Nanobody variants against acyl carrier protein

The target is acyl carrier protein: MDEAAVMNVIAEQLNVSADTLTHDTVFADLGADSLDLFQIISALEETFDMEFDNDEAEKIKTIGDAIDYIKNVLEN

The starting binder is a nanobody, numbered sequentially rather than by an antibody scheme: QVQLVETGGGLVQPGGSLRLSCTASGFTISSRYMYWVRQAPGKGLEWLSGIKGKSGHKKYARSVKGRFTISRDNAKNTLYLQMNSLQPDDTAVYFCVKYPFSLGPRSSNTYWGQGTQVTVSS

The predicted pose of the binder on its target:
Amino acid sequence: MDEAAVMNVIAEQLNVSADTLTHDTVFADLGADSLDLFQIISALEETFDMEFDNDEAEKIKTIGDAIDYIKNVLEN
Amino acid sequence: QVQLVETGGGLVQPGGSLRLSCTASGFTISSRYMYWVRQAPGKGLEWLSGIKGKSGHKKYARSVKGRFTISRDNAKNTLYLQMNSLQPDDTAVYFCVKYPFSLGPRSSNTYWGQGTQVTVSS
């Protein structure tokens, strides 16, 4: 699983530098609203050819949360 | 030319229901991720619900889950939002949104309708 691809998707969607992003980065701290967050989720679903469950998508708060979820779906 | 036209807004009493329609032209709604988004007075944009193009898989924001239902009629190229148990804080302009997930250089644009006003007031 390519974590750099996750960072690049987020950086592009939020118009920030990927170099500033870490696993502990909170989406809300980047100024992301609910629309921004769901656009990121949708972009990640297309990038990794996977689907976030609706209830699990609601729990995503940090970049690490998203990476962990993607890893779990792709490896299991 | 891509166009999205929302209809079905209006004034409704608390506890009431409305169905919003979004008629698309210039693309097939089943080929793209489609959203409903709203903006209440003086507030930012709030994502409400989405339907994934090919699969038809639906997602809902917690604030509307159980009250709102997204659906589509592919033959009419029309997206719907059934809104039940409406309350005053559901008052907003509601937008239909096409999110471009197609691969390639032409997939970058997100398209919005003009919006339809929903007012919930006693």

All structures and effects on binding described here come from computed predictions, not laboratory measurements.

Trial 1. Do arginine in place of Tyr33 and aspartate in place of Tyr35, both in the binder's CDR1, push predicted affinity up or down? Result: Far down. In the starting design, both tyrosines rest against target Phe38, and Tyr35 also touches target Leu35 and Gln39 and hydrogen-bonds to Ser42. The variant cannot be placed reliably, perhaps because charged groups suit this partly hydrophobic patch poorly. The starting design remains the reference, the best design so far.

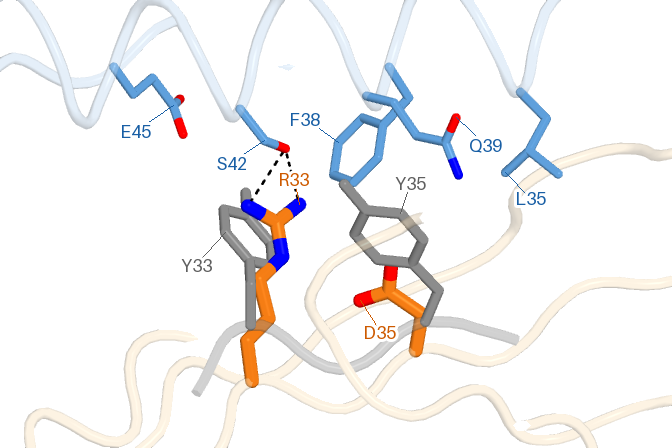
Arginine in place of Tyr33 and aspartate in place of Tyr35, with old side chains gray, new ones orange, and target Leu35, Phe38, Gln39 and Ser42 blue. These views use one predicted model apiece and draw its polar contacts as dashes; some don't hold up in repeat predictions, and the text doesn't count them.

Trial 2. True or false: with arginine in place of both Lys52 and His57 in CDR2, the binder is predicted to bind less well than the reference? Result: True, much less well. Lys52 forms salt bridges with target Glu45 and Glu51, and His57 hydrogen-bonds to the latter. No dependable pose emerges with the arginines, suggesting that positive charge alone does not satisfy this acidic patch.

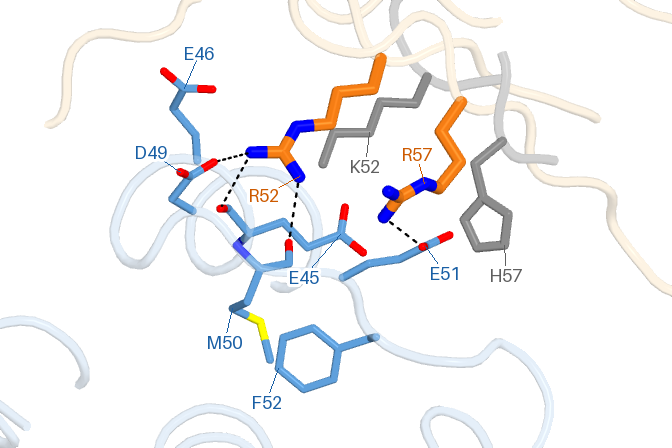
Arginine in place of Lys52 and His57, with target Glu45 and Glu51.

Trial 3. With lysine in place of Ser55 and arginine in place of Lys59, both in CDR2, is predicted binding increased, decreased or unchanged? Result: Greatly decreased. Ser55 hydrogen-bonds to target Glu51, while Lys59 pairs with target Glu45 and bonds to the backbone of target Phe52. The variant's position is uncertain, but larger side chains may fit these polar sites badly.

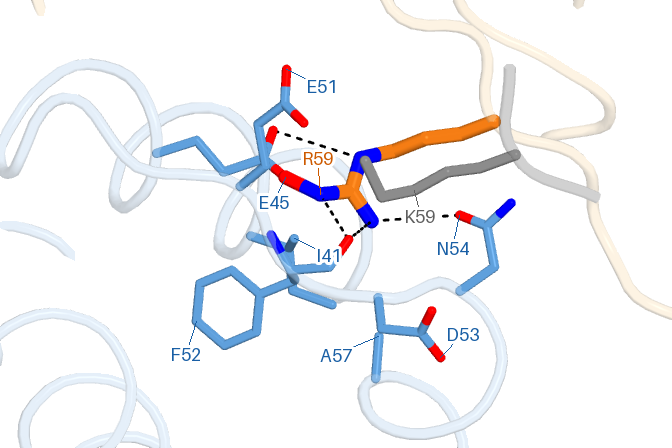
Arginine in place of Lys59, with target Glu45, Phe52 and Asn54.

Trial 4. Would methionine in place of Tyr33 in CDR1 and glutamate in place of Lys59 in CDR2 tighten or loosen the modelled grip? Result: Loosen it sharply, leaving no trustworthy pose. Methionine removes the ring that lies against target Phe38 and Ser42. Glutamate would face target Glu45 with a like charge, plausibly turning attraction into repulsion.

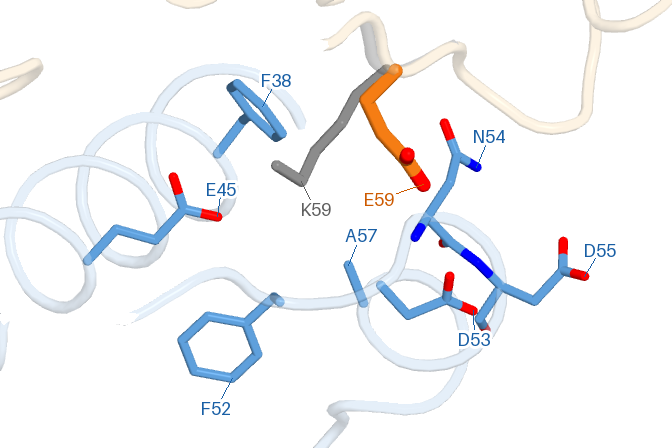
Glutamate in place of Lys59, laid onto the reference pose, with target Phe38, Glu45 and Phe52.

Trial 5. How do histidine in place of Arg32 in CDR1 and valine in place of Tyr99 in CDR3 affect predicted complex formation? Result: They favor it. Neither residue at position 32 holds a steady target contact. Tyr99 hydrogen-bonds to target Gln13 and the Gln39 backbone, whereas valine only grazes Gln39. Elsewhere, binder Tyr33 gains contact with target Glu46 and binder Tyr35 bonds to the target's Gln39 backbone, although binder Arg62 loses its salt bridge to target Glu58. The smaller valine may let neighboring residues settle better. This variant becomes the reference.

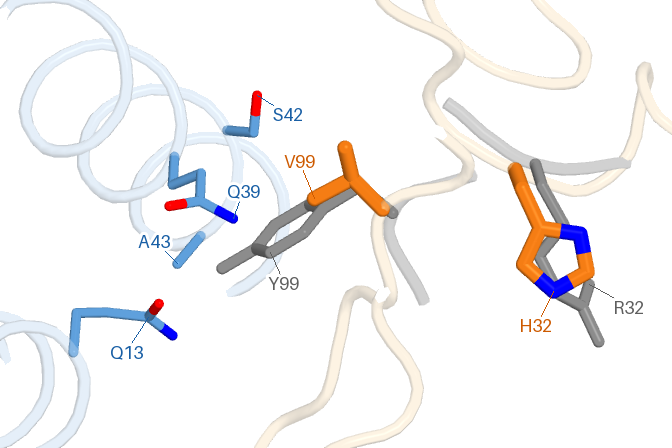
Valine in place of Tyr99 and histidine in place of Arg32, with target Gln13, Gln39 and Ser42.

Trial 6. Should phenylalanine in place of Tyr33 in CDR1, with aspartate in place of Lys52 in CDR2, count as a predicted gain of binding? Result: No, it is a large loss. Phenylalanine lacks the hydroxyl for Tyr33's hydrogen bond to target Glu45, and aspartate reverses the charge that pairs with target Glu45 and Glu51. Either could explain why the variant finds no convincing pose.

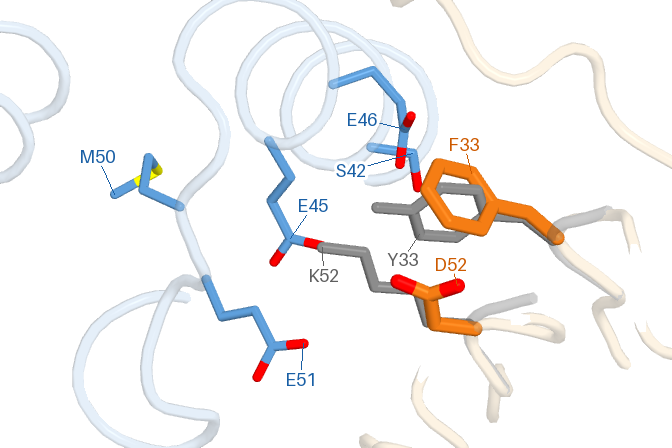
Phenylalanine in place of Tyr33 and aspartate in place of Lys52, laid onto the reference pose, with target Glu45 and Glu51.

Trial 7. Do tryptophan in place of Tyr33 in CDR1 and methionine in place of Phe101 in CDR3 move predicted affinity up or down? Result: Down. Tryptophan still touches target Ser42 but gives up tyrosine's contact with Glu46 and hydrogen bond to Glu45. Methionine hardly reaches target Glu46, against which Phe101 rests. Shape and hydrogen bonding seem to matter more here than hydrophobic bulk.

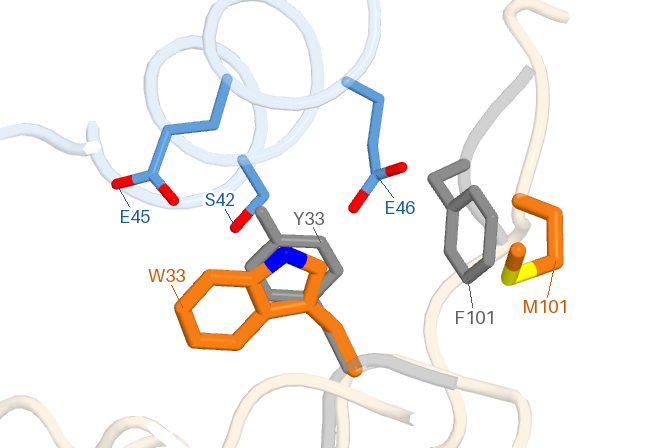
Tryptophan in place of Tyr33 and methionine in place of Phe101, with target Ser42, Glu45 and Glu46.

Trial 8. True or false: with glutamate in place of Pro100 and threonine in place of Asn109, both in CDR3, predicted binding falls below the reference? Result: False; it improves. Neither position contacts the target steadily, before or after, so the effect is probably indirect. Binder Phe101 gains contact with target Ser42 and Ala43, and binder Ser108 bonds to target Gln13, while binder Tyr35 loses its bond to the target's Gln39 backbone. Removing proline may free the loop to adjust. Both replacements join the reference.

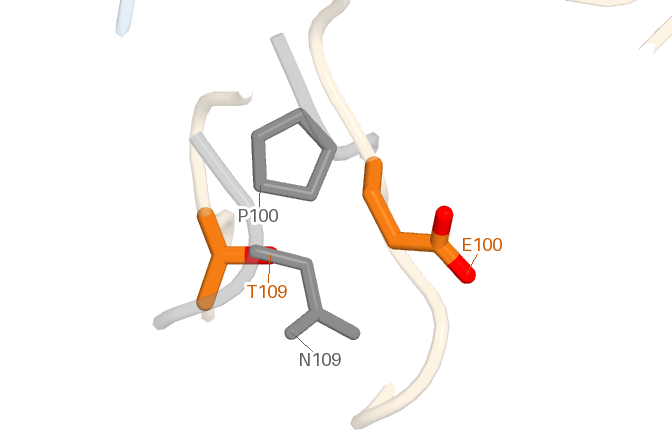
Glutamate in place of Pro100 and threonine in place of Asn109, with no target residue close enough to draw.

Trial 9. With arginine in place of Phe101 and phenylalanine in place of Arg106, both in CDR3, is computed binding increased, decreased or unchanged? Result: Greatly decreased. Arg101 keeps contact with target Ser42 and Ala43 and adds hydrogen bonds and a salt bridge to target Glu46. Phe106, like the arginine before it, lies against target Asn8 and Val9. Binder Ser108 loses its bond to target Gln13, but the contacts do not explain so large a drop.

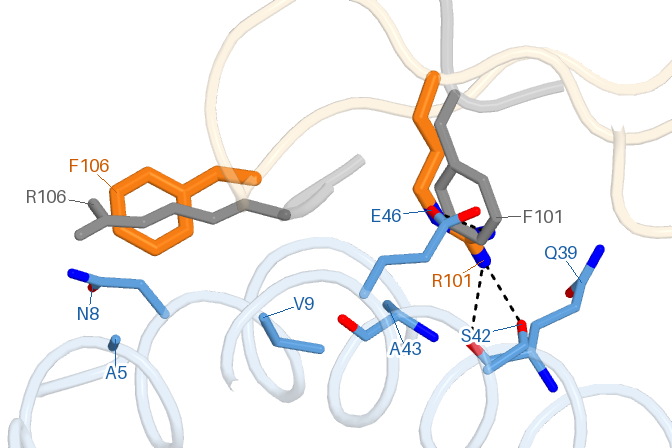
Arginine in place of Phe101 and phenylalanine in place of Arg106, with target Asn8, Val9, Ser42 and Glu46.

Trial 10. Would asparagine in place of Tyr35 in CDR1 and tyrosine in place of Pro105 in CDR3 tighten or loosen the predicted grip? Result: Loosen it greatly. Tyr35 lies along target Leu35 and Gln39 and hydrogen-bonds to Ser42 and the Phe38 backbone. Asparagine only touches Phe38 and is probably too short to span this stretch of helix. Tyr105 keeps proline's contact with target Glu46 but not Thr47.

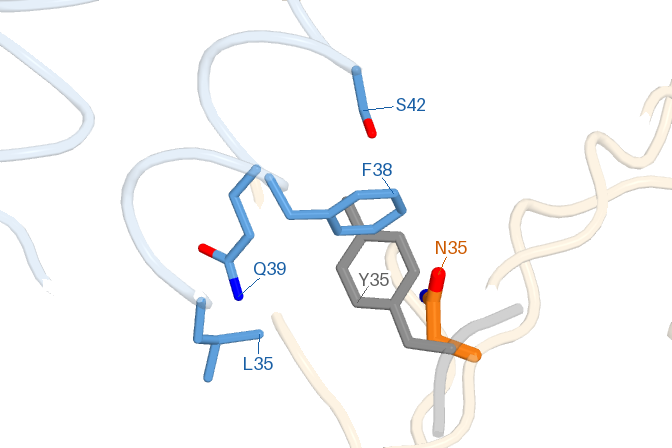
Asparagine in place of Tyr35, with target Leu35, Phe38, Gln39 and Ser42.

Trial 11. What do glutamate in place of Tyr33 in CDR1 and arginine in place of Lys59 in CDR2 do to complex formation? Result: It is predicted to be strongly disfavored. Glu33 hydrogen-bonds to target Ser42 but puts a negative charge beside target Glu45, tyrosine's former partner. Arg59 keeps the salt bridge to Glu45 yet loses lysine's packing and backbone bond with target Phe52. Repulsion and poorer fit may both contribute.

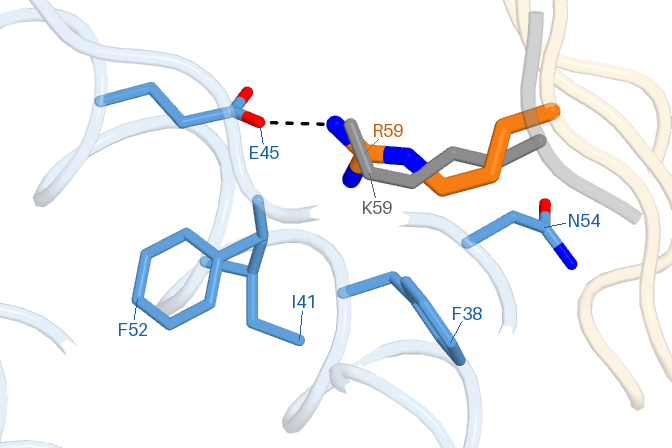
Arginine in place of Lys59, with target Phe38, Glu45, Phe52 and Asn54.

Trial 12. Should asparagine in place of His57 in CDR2, with glycine in place of Leu103 in CDR3, count as a predicted gain of binding? Result: Yes, it gains. Asparagine preserves histidine's contact with target Glu51. Leu103 has no lasting contact, whereas the glycine backbone hydrogen-bonds to target Glu12 and Gln13. Glycine's small size and flexibility may let the loop approach that helix, though its effect is not isolated. Both replacements pass into the reference.

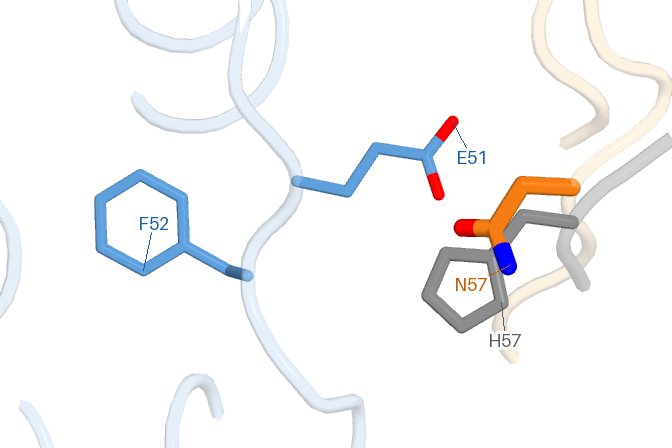
Asparagine in place of His57, with target Glu51 and Phe52.

Trial 13. Do isoleucine in place of Ser55 in CDR2 and glutamine in place of Glu100 in CDR3 push expected affinity up or down? Result: Down. Isoleucine cannot make serine's hydrogen bond to target Glu51, although binder Asn57 picks one up. Gln100 lacks the backbone bond that Glu100 now makes to target Gln39, and binder Gly103 lets go of target Glu12, suggesting that CDR3 is disturbed too.

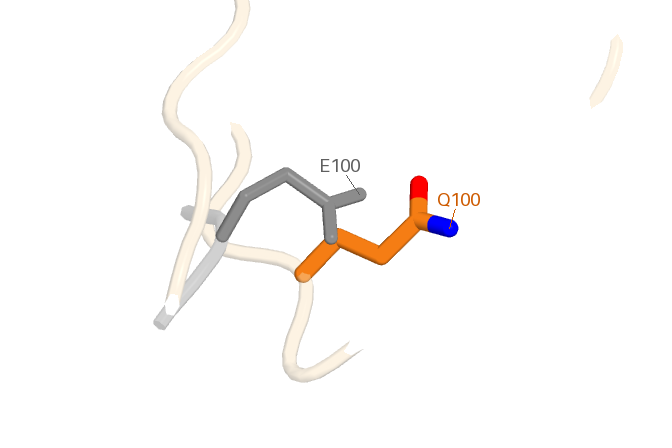
Glutamine in place of Glu100, with no target residue near enough to show.

Trial 14. True or false: with serine in place of Lys59 in CDR2 and tyrosine in place of Phe101 in CDR3, predicted binding is weaker than in the reference? Result: True, far weaker, and no reliable pose is found. Serine cannot replace lysine's salt bridge to target Glu45. Phe101 sits against target Gln39, Ser42, Ala43 and Glu46, where an added hydroxyl might not fit.

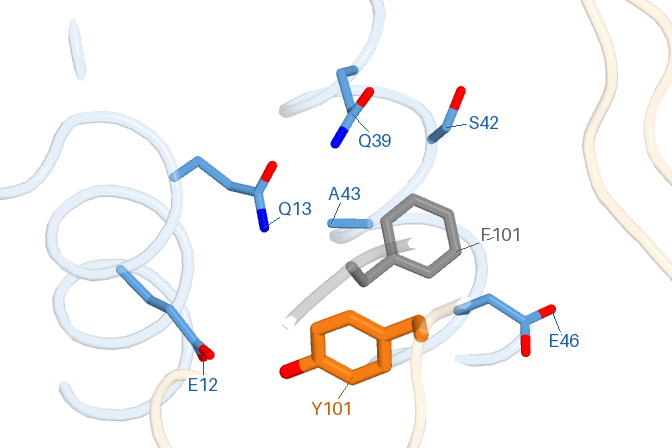
Tyrosine in place of Phe101, laid onto the reference pose, with target Gln39, Ser42, Ala43 and Glu46.

Trial 15. With leucine in place of Lys52 in CDR2 and isoleucine in place of Val99 in CDR3, is modelled binding increased, decreased or unchanged? Result: Sharply decreased. Leucine still touches target Glu51 but loses lysine's salt bridge to it and the hydrogen bond to the target's Met50 backbone. Isoleucine only brushes target Gln39, where valine now rests. The binder also shifts, possibly for want of that charged anchor.

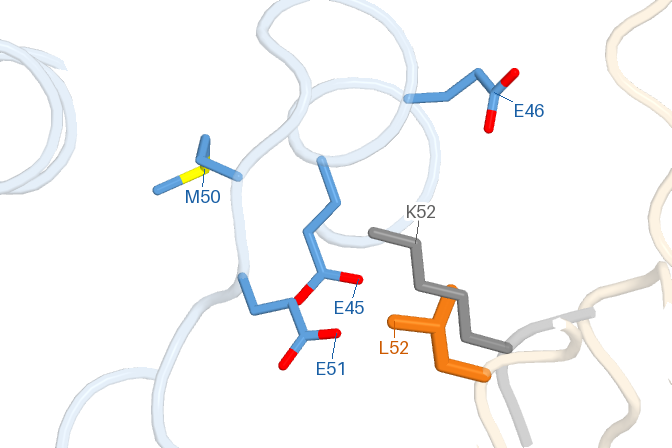
Leucine in place of Lys52, with target Glu45, Met50 and Glu51.

Trial 16. Would serine in place of Phe101 and leucine in place of Gly103, both in CDR3, tighten or loosen the computed grip? Result: Loosen it. The ring's broad contact with the target helix shrinks to a faint touch on Glu46, and leucine loses glycine's backbone bonds to target Glu12 and Gln13. Binder Val99 and Glu100 also release target Gln39, so the loop appears less well seated.

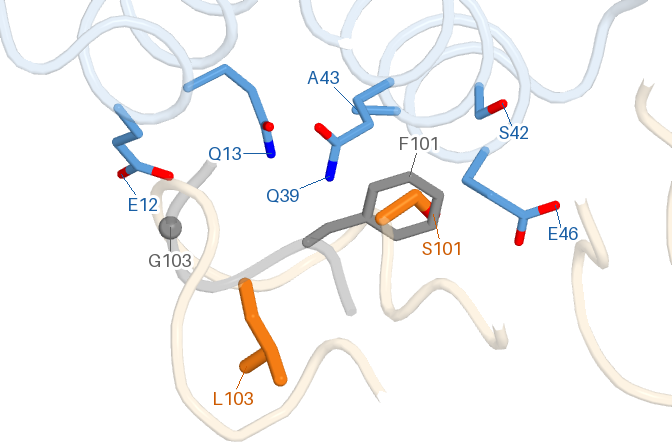
Serine in place of Phe101 and leucine in place of Gly103, with target Glu12, Gln13, Gln39 and Glu46.

Trial 17. How do serine in place of Gly53 in CDR2 and proline in place of Gly103 in CDR3 affect complex formation? Result: It is predicted to be disfavored. Serine adds only a glancing contact with target Glu46. Proline loses glycine's bonds to target Glu12 and Gln13, plausibly because it is rigid and has no backbone amide hydrogen. Binder Ser107 and Ser108 reach those target residues instead, apparently without making up the loss.

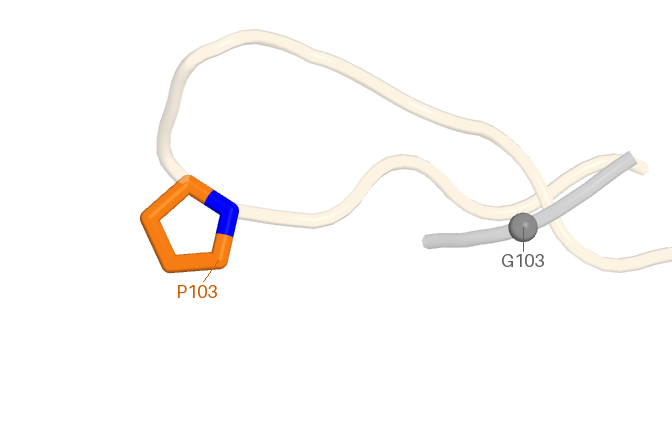
Proline in place of Gly103, with the old binder laid onto the new pose and no target residue close enough to draw.

Trial 18. Should serine in place of Lys59 in CDR2, with aspartate in place of Glu100 in CDR3, count as a predicted gain of binding? Result: No, it loses heavily. Serine keeps contact with target Asn54 but loses Glu45 and Phe52, probably because it lacks lysine's charge and reach. Aspartate loses Glu100's backbone bond to target Gln39. The reference stands.

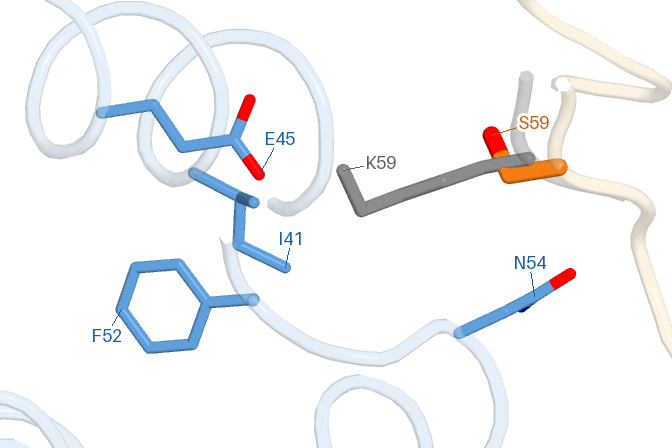
Serine in place of Lys59, with target Glu45, Phe52 and Asn54.

The best design overall is the one from trial 12: QVQLVETGGGLVQPGGSLRLSCTASGFTISSHYMYWVRQAPGKGLEWLSGIKGKSGNKKYARSVKGRFTISRDNAKNTLYLQMNSLQPDDTAVYFCVKVEFSGGPRSSTTYWGQGTQVTVSS

It carries His32, Asn57, Val99, Glu100, Gly103 and Thr109, and is predicted to bind far better than the start, with a confidently modelled interface.

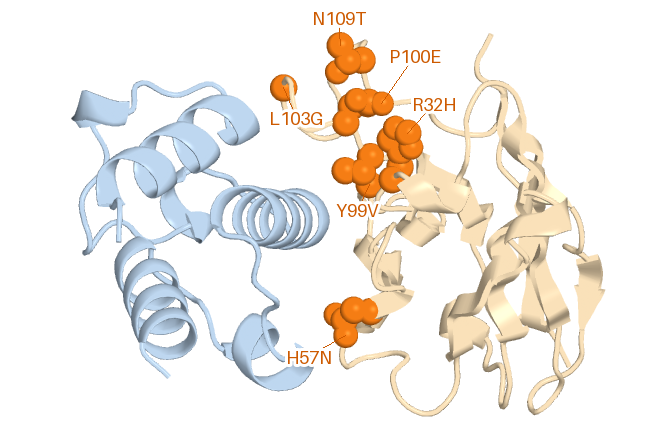
The final complex, with the target pale blue, the binder pale orange and side chains that differ from the start as orange spheres.

The predictions favor aromatic residues along the target helix from Ser34 to Glu46: binder Tyr33 and Tyr35, which both pack and hydrogen-bond, and Phe101. Binder framework residues Leu45, Trp47 and Trp112 cover target Leu35, though no trial varies them. Beside this helix, the predictions favor lysine at binder positions 52 and 59, pairing with target Glu51 and Glu45 respectively while bonding to the target backbone. Small polar residues at binder positions 55 and 57 also meet Glu51.

In CDR3, they favor compact Val99, Glu100 and flexible Gly103, a combination in which the loop's backbone bonds to target Glu12, Gln13 and Gln39. In the final model, binder Arg106 also pairs with target Asp33 and Asp36.

Because replacements come in pairs, these preferences are inferences. They argue against acidic residues at binder positions 33, 35, 52 and 59, against treating arginine as interchangeable with lysine, against altering the rings at 33, 35 and 101, and against leucine or proline at 103.